The target is a DUF2384 domain-containing protein from Bosea, possibly a single domain of it. Its site combines a largely helical hydrophobic patch with flanking loops that offer hydrogen bonds. Every structure and outcome here is computed; none is measured.

Target sequence: MTEKFRHRSVVKNLSPEEAGQVILSIIEPRFASADVAYAWFRSEPLTGLSGRSALQLIAEGRAEAFLEYVEAIDAGVYA

Starting design, a 68-residue minibinder: SKKMKKLLKKTKRNLKWIIALFIHMLKRIEEDFEKGEISEEEAKRQIKHAIESPEVLLENLLEFVKNN

Computed backbone of the complex, before any changes:
């Protein structure tokens, strides 16, 4: 939780490209490999977020919305 | 062995996250449908995608385990 709050703070002041790189590195451990994480990050339409991928949300300036999506999933892991 | 313990820990975490992702996708579809924001037809399409997306992630996890 604390690490995610720090990352949210940091990405708020980054360009979309910089935010994308940081956020991808944050989510990578949840996937089998970096390549799998990137494919999901780039191409997976996010349910409930107008079918945008993570990369598209971040390019639109909505990095925090994506991080909240990940946090909701993470919370389900620990429930 | 230490390597096997690490592999099992990674596999458990990845699998739990994949399952949580799937359940979260279904929850969002349910919410959108109950609010009237998507049609029944669109909800069915999203459910199909929600099932297919985790299948790909699970196949990739299996391949990772086989190679490590």
């Amino acid at each position: 939780m604390t690490e995610k709050f720090r990352h949210r703070s940091v990405v708020k002041n980054l360009s979309p490209e910089e935010a994308g790189q940081v956020i991808l590195s944050i989510i990578e451990p949840r996937f089998a490999s970096a390549d799998v994480a990137y494919a999901w990050f780039r191409s997976e339409p996010l349910t409930g977020l107008s079918g945008r991928s993570a990369l598209q949300l971040i390019a639109e300036g909505r990095a925090e919305a994506f991080l909240e999506y990940v946090e909701a999933i993470d919370a389900g892991v620990y429930a | 062995s230490k390597k096997m313990k690490k592999l099992l820990k990674k596999t458990k975490r990845n699998l739990k996250w994949i399952i949580a992702l799937f359940i979260h996708m279904l929850k969002r579809i349910e919410e959108d449908f109950e609010k009237g924001e998507i049609s029944e037809e669109e909800a069915k399409r999203q459910i199909k995608h929600a099932i297919e997306s985790p299948e790909v992630l699970l196949e990739n996890l299996l391949e990772f385990v086989k190679n490590n």

Leu57→Ile alters a residue on binder helix 2 that rests against target Phe31 and Trp40. For this variant, predicted binding deteriorates. No reliable pose emerges, but branching near the backbone may fit these rings less well.

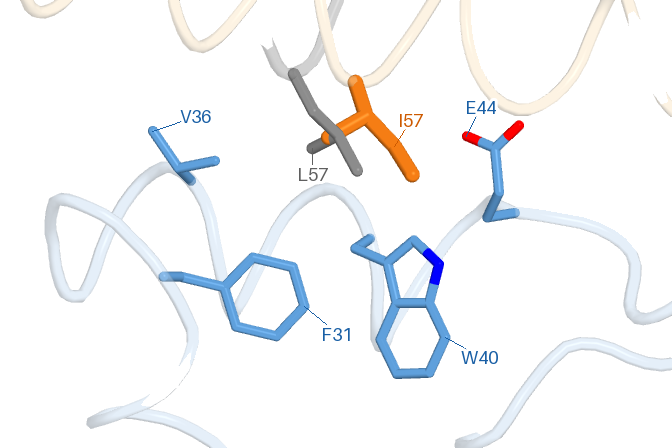
Leu57→Ile near target Phe31 and Trp40, with the old side chain gray, the new one orange and target residues blue. Dashes in these pictures mark polar contacts in a single prediction; the text follows the consensus of the predictions, so the two can differ.

Arg28→Ile replaces a helix 1 side chain lying against target Thr47, Gly48 and Tyr69. The modelled association seems to deteriorate sharply. The binder's placement becomes uncertain, perhaps because this loop prefers a polar partner.

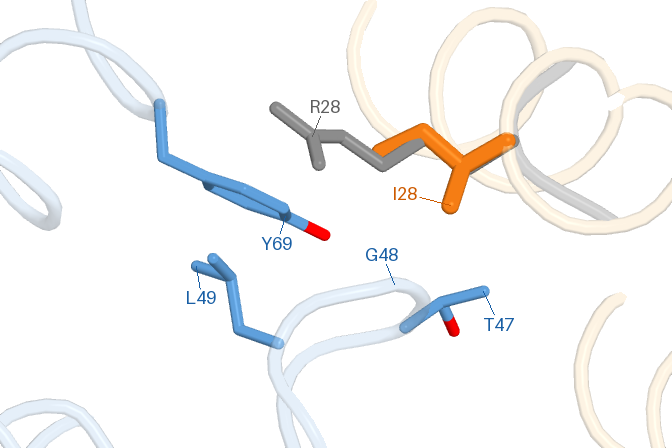
Arg28→Ile, overlaid on the earlier pose, near target Thr47, Gly48 and Tyr69.

Ala20→Asp and Asn60→Tyr come together; the alanine touches target Ile73, Gly76 and Val77, and the asparagine target Val36. The predicted verdict is a large loss, with no dependable pose. Burying a carboxylate against nonpolar residues is a plausible cause, though either edit could be responsible.

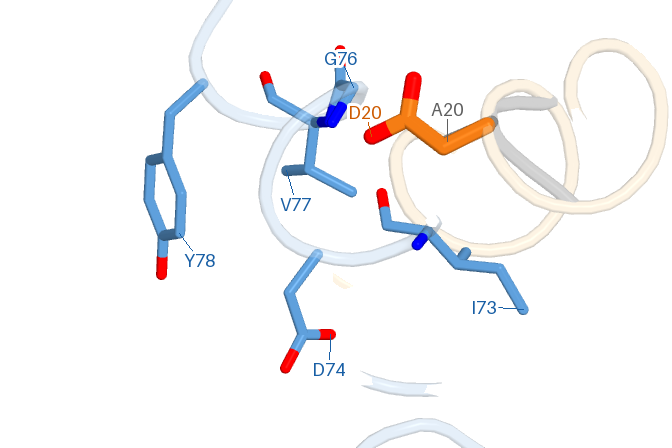
Ala20→Asp, overlaid on the earlier pose, near target Ile73, Gly76 and Val77.

Ile29→Phe enlarges a helix 1 residue touching target Thr47. This variant is one to drop, expected to bind far worse. Its contacts cannot be assigned, but the ring may crowd the loop.

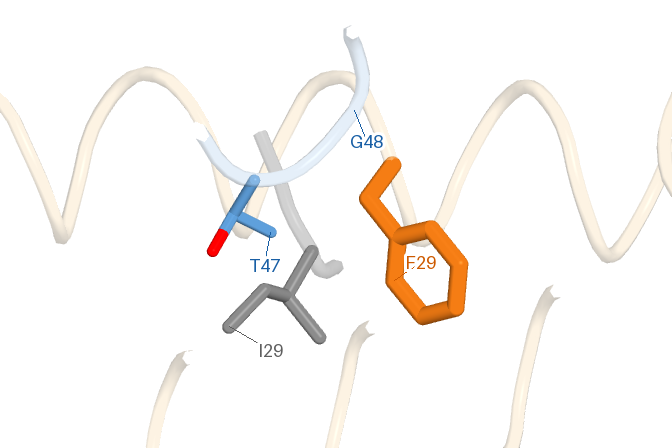
Ile29→Phe near target Thr47 and Gly48.

Arg28→Asn shortens the side chain against target Thr47, Gly48 and Tyr69, while Phe64→Tyr adds a hydroxyl to the ring on target Ala32. The pair leaves a stronger predicted binder and becomes the running best. Asn28 gives up Tyr69 but hydrogen-bonds to the backbone and side chain of Thr47, which also bonds to the binder's Met25 backbone. Tyr64 only grazes Ala32, and binder Leu57 leaves target Trp40. The new bonds may explain the gain, though neither edit is isolated.

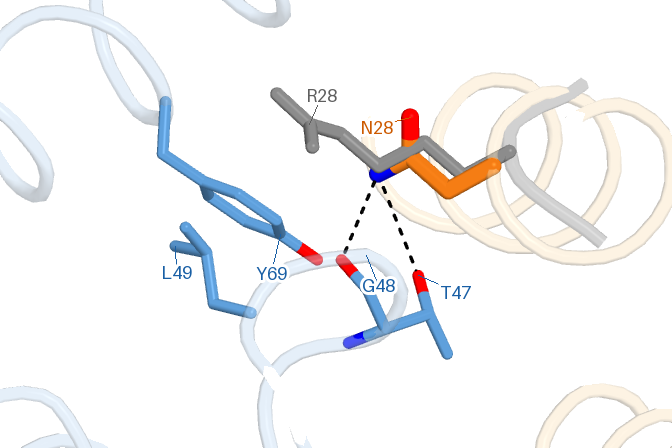
Arg28→Asn near target Thr47, Gly48 and Tyr69.

Met25→Gln puts an amide where methionine leans on target Thr47. Predicted binding persists about unchanged, so methionine stays. Gln25 keeps the Thr47 contacts and hydrogen-bonds to target Glu44, perhaps only repaying the cost of shedding water.

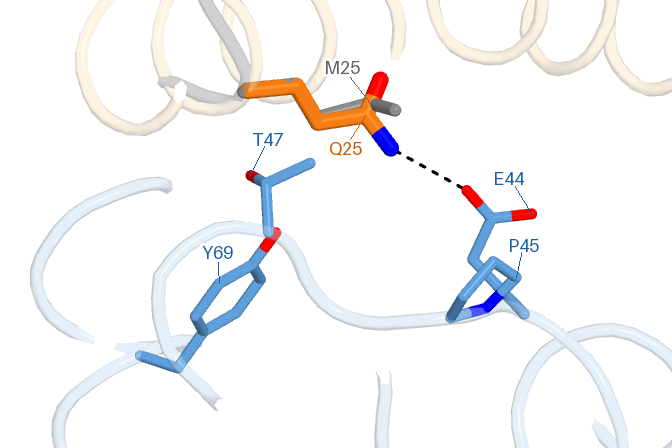
Met25→Gln near target Glu44 and Thr47.

Leu15→Ala trims a helix 1 residue with no lasting target contact. The modelled association seems to improve, and the edit is carried forward. Ala15 also stays clear of the target, while binder Leu57 regains target Trp40 and the Met25 backbone loses its bond to target Thr47. The helices may settle differently, but no direct contact explains the gain.

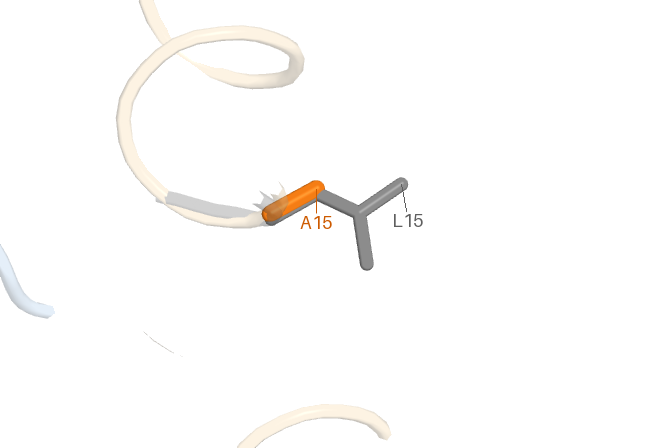
Leu15→Ala, with no target residue close enough to draw.

Met25→Lys and Asn28→Arg replace the methionine on target Thr47 and the asparagine bonded to it. The computed verdict is a large loss. Lys25 forms a salt bridge with target Glu44, which loses its packing with binder His49. Arg28 reaches target Tyr69 and keeps the bond to the Thr47 backbone, but not to its side chain. The salt bridge apparently cannot offset these changes, though the blame cannot be divided.

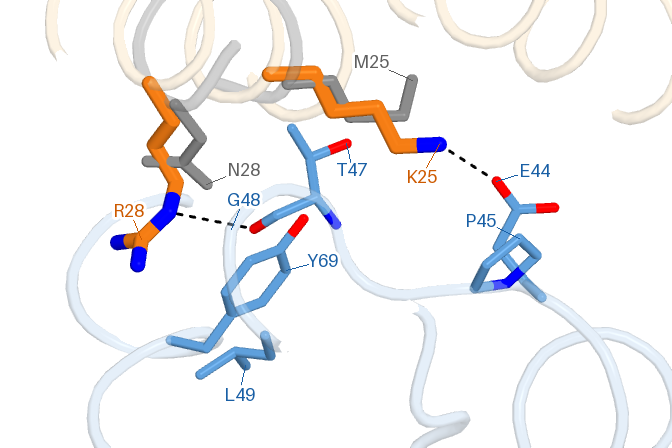
Met25→Lys and Asn28→Arg near target Glu44, Thr47 and Tyr69.

Gln46→Glu adds a charge to a helix 2 residue that brushes target Thr47. This variant is dropped, as it is predicted to bind worse. Glu46 makes no persistent contact; repulsion from target Glu44 is possible, but the contacts do not establish it.

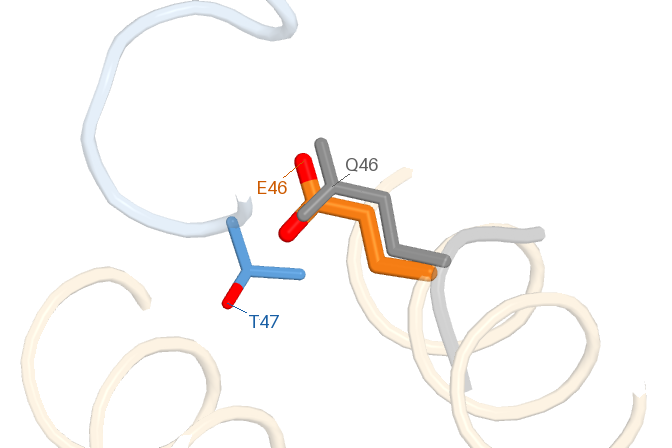
Gln46→Glu near target Thr47.

Met25→Gln again replaces the methionine on target Thr47, now with Ala15 in the binder. It leaves a weaker predicted binder. Gln25 bonds to target Glu44 and, through its backbone, to Thr47, suggesting that added hydrogen bonds need not cover the cost of desolvating an amide.

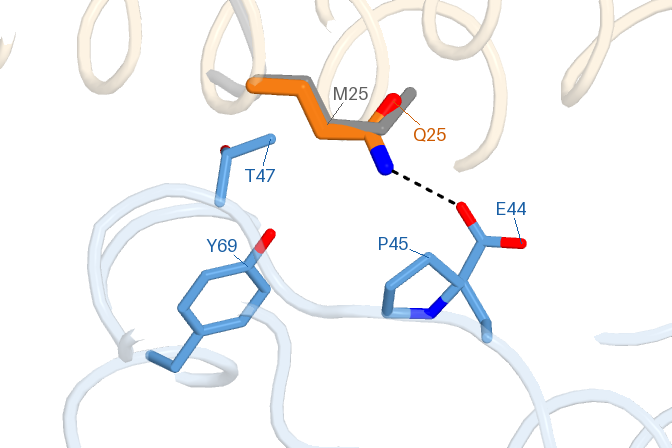
Met25→Gln beside target Glu44, Pro45 and Thr47.

Ser53→Thr adds a methyl group to a helix 2 residue hydrogen-bonded to target Glu44. For this variant, predicted binding improves, making it the running best. Thr53 keeps the bond and also presses against Glu44, although binder Leu57 loses target Trp40. The methyl probably adds packing while steadying the hydroxyl.

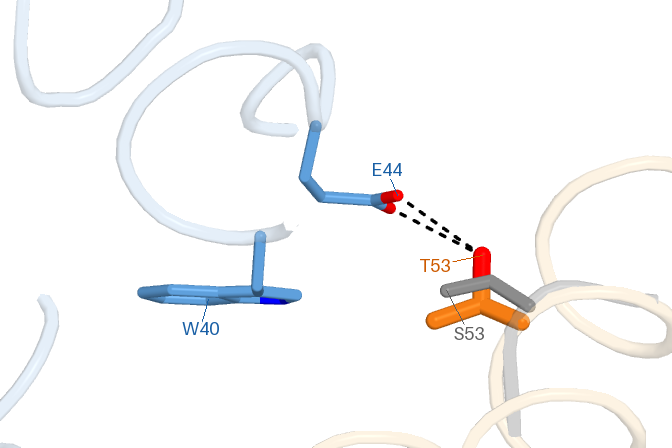
Ser53→Thr near target Trp40 and Glu44.

Lys10→Glu reverses a charge bonded to the backbone of target Phe31 and Ala32, and Ala20→Met adds bulk against target Ile73, Gly76 and Val77. The modelled association seems to deteriorate greatly, leaving no trustworthy pose. Glutamate cannot donate lysine's hydrogen bonds and methionine may not fit; either could account for this.

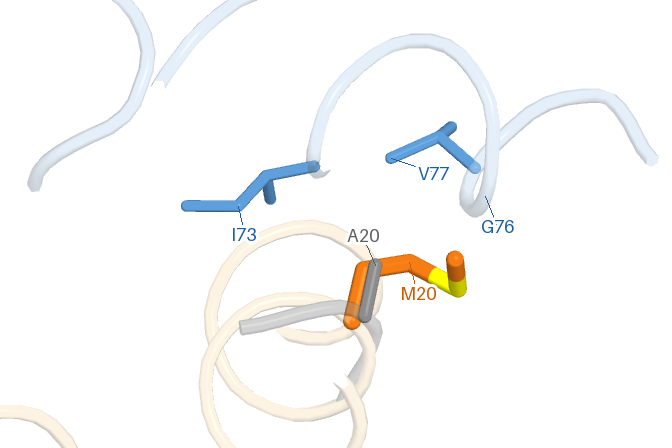
Ala20→Met, overlaid on the earlier pose, near target Ile73, Gly76 and Val77.

Asn14→His changes a residue bonded to the backbone of target Pro29 and Arg30, while Ala20→Lys lengthens the one on target Ile73, Gly76 and Val77. The predicted verdict is a heavy loss. His14 keeps the Arg30 bond but loses Pro29. Lys20 trades Gly76 and Val77 for a bond to the target's Asp74 backbone, and binder Lys10 releases target Phe31 and Ala32. Extra bulk at either position may unseat helix 1.

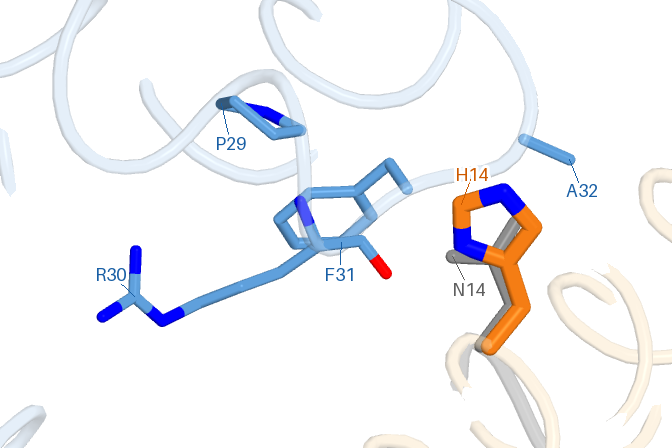
Asn14→His near target Pro29, Arg30 and Phe31.

Asn14→Met removes the amide bonded to target Pro29 and Arg30, and His24→Thr removes the ring on target Tyr69 and Ile73. This variant is set aside, with weaker binding expected. Met14 touches target Phe31 and Ala32 without hydrogen bonds, and Thr24 retains only Ile73. Both the missing bonds and the lost ring contact may contribute.

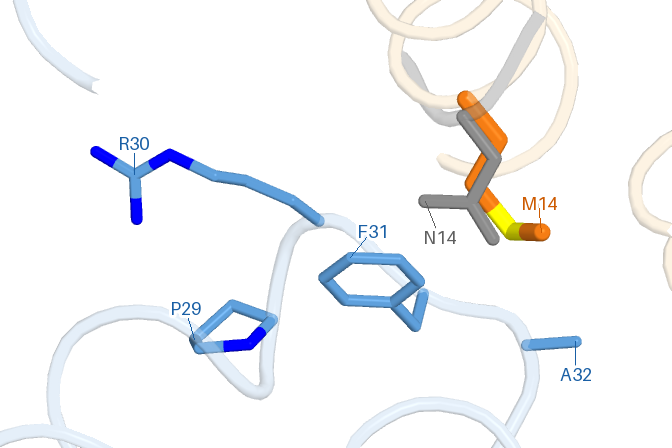
Asn14→Met near target Pro29, Arg30, Phe31 and Ala32.

Met25→Gln replaces the methionine against target Thr47, this time alongside binder Thr53. It leaves a binder predicted to be about equally good, and is not kept. Gln25 bonds to target Glu44 and Thr47 as before, while binder His49 stops packing against Glu44, possibly an even trade.

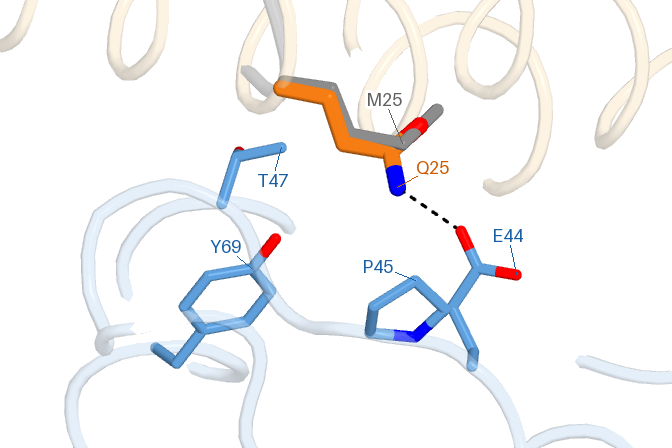
Met25→Gln with target Glu44, Thr47 and Tyr69.

Asn14→Gln extends the amide bonded to target Pro29 and Arg30, and Leu21→Arg puts a charge where leucine meets target Trp40 and Ile73. Predicted binding deteriorates severely. Gln14 bonds to the backbone of target Pro29, Phe31 and Ala32, while binder Lys10 loses its Phe31 bond. Arg21 forms a salt bridge with target Glu44, which loses its bond to binder Thr53. Each longer side chain may be displacing a useful partner.

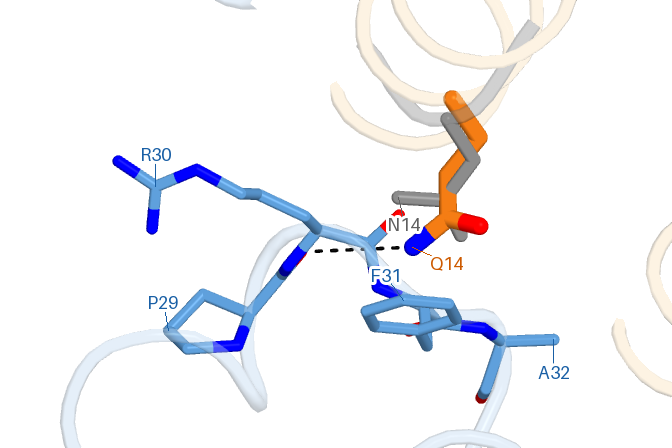
Asn14→Gln near target Pro29, Phe31 and Ala32.

Asp32→Pro changes a helix 1 residue that skims target Gly48, and Tyr64→Phe reverts the ring grazing target Ala32. The modelled association seems to deteriorate steeply. Phe64 settles against Ala32, but Pro32 holds no contact and binder Ile29 loses target Thr47. Proline lacks a backbone NH and may distort the helix, though it is not tested alone.

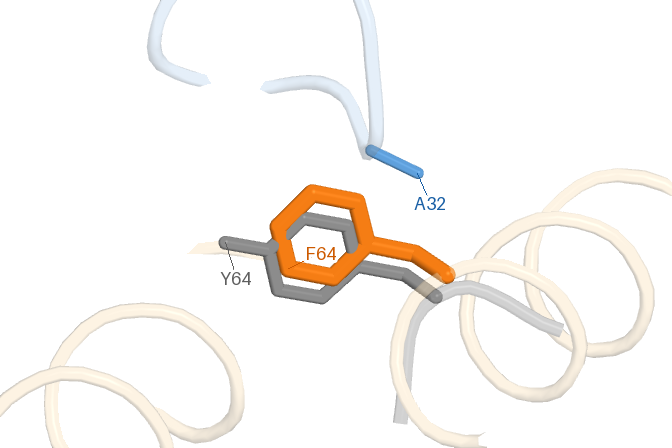
Tyr64→Phe near target Ala32.

Glu30→Arg reverses the charge of a helix 1 residue with no regular target contact. The predicted verdict is a gain, and the edit is kept. The binder's new arginine makes no steady contact either, so the interface does not explain the result; longer-range electrostatics or helix stability might.

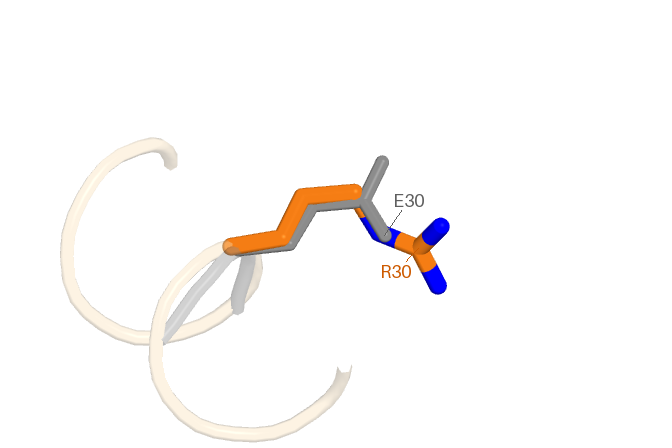
Glu30→Arg, with no target residue close enough to draw.

The best design overall carries Leu15→Ala, Arg28→Asn, Glu30→Arg, Ser53→Thr and Phe64→Tyr. It is predicted to bind far better than the starting design, with a confidently modelled interface.

Final sequence: SKKMKKLLKKTKRNAKWIIALFIHMLKNIREDFEKGEISEEEAKRQIKHAIETPEVLLENLLEYVKNN

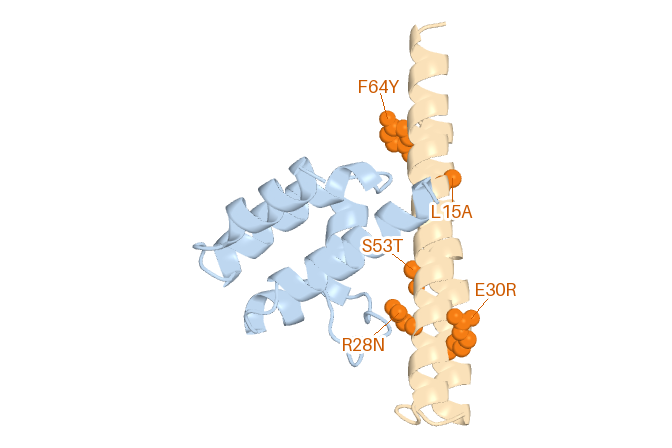
The final complex, with the target pale blue, the binder pale orange and side chains that differ from the start as orange spheres.

The predictions favor a hydrophobic center on binder helix 1. Trp17, never varied, spans target Arg30, Phe31, Trp40, Ile73 and Val77 and bonds to Asp74. Beside it, the binder's small Ala20, aliphatic Leu21 and His24 ring surround target Ile73, while Leu57 on helix 2 covers target Phe31.

Around that center, they favor hydrogen bonds from side chains of the appropriate reach: binder Lys10 and Asn14 to the target backbone from Pro29 to Ala32, Asn28 to target Thr47, and His49 and Thr53 to target Glu44. Nonpolar Met25 and Ile29 suit the binder's approach to Thr47. The evidence for binder positions 10, 14, 20, 21 and 24, and for Asn28, comes from paired edits and is less certain. Positions off the interface, such as 15 and 30, can also improve predicted binding.

The predictions argue against bulk or charge at binder position 20, isoleucine at 28 or 57, phenylalanine at 29, proline at 32 and glutamate at 46. They also show no reward in any variant that reaches for target Glu44 from position 21 or 25.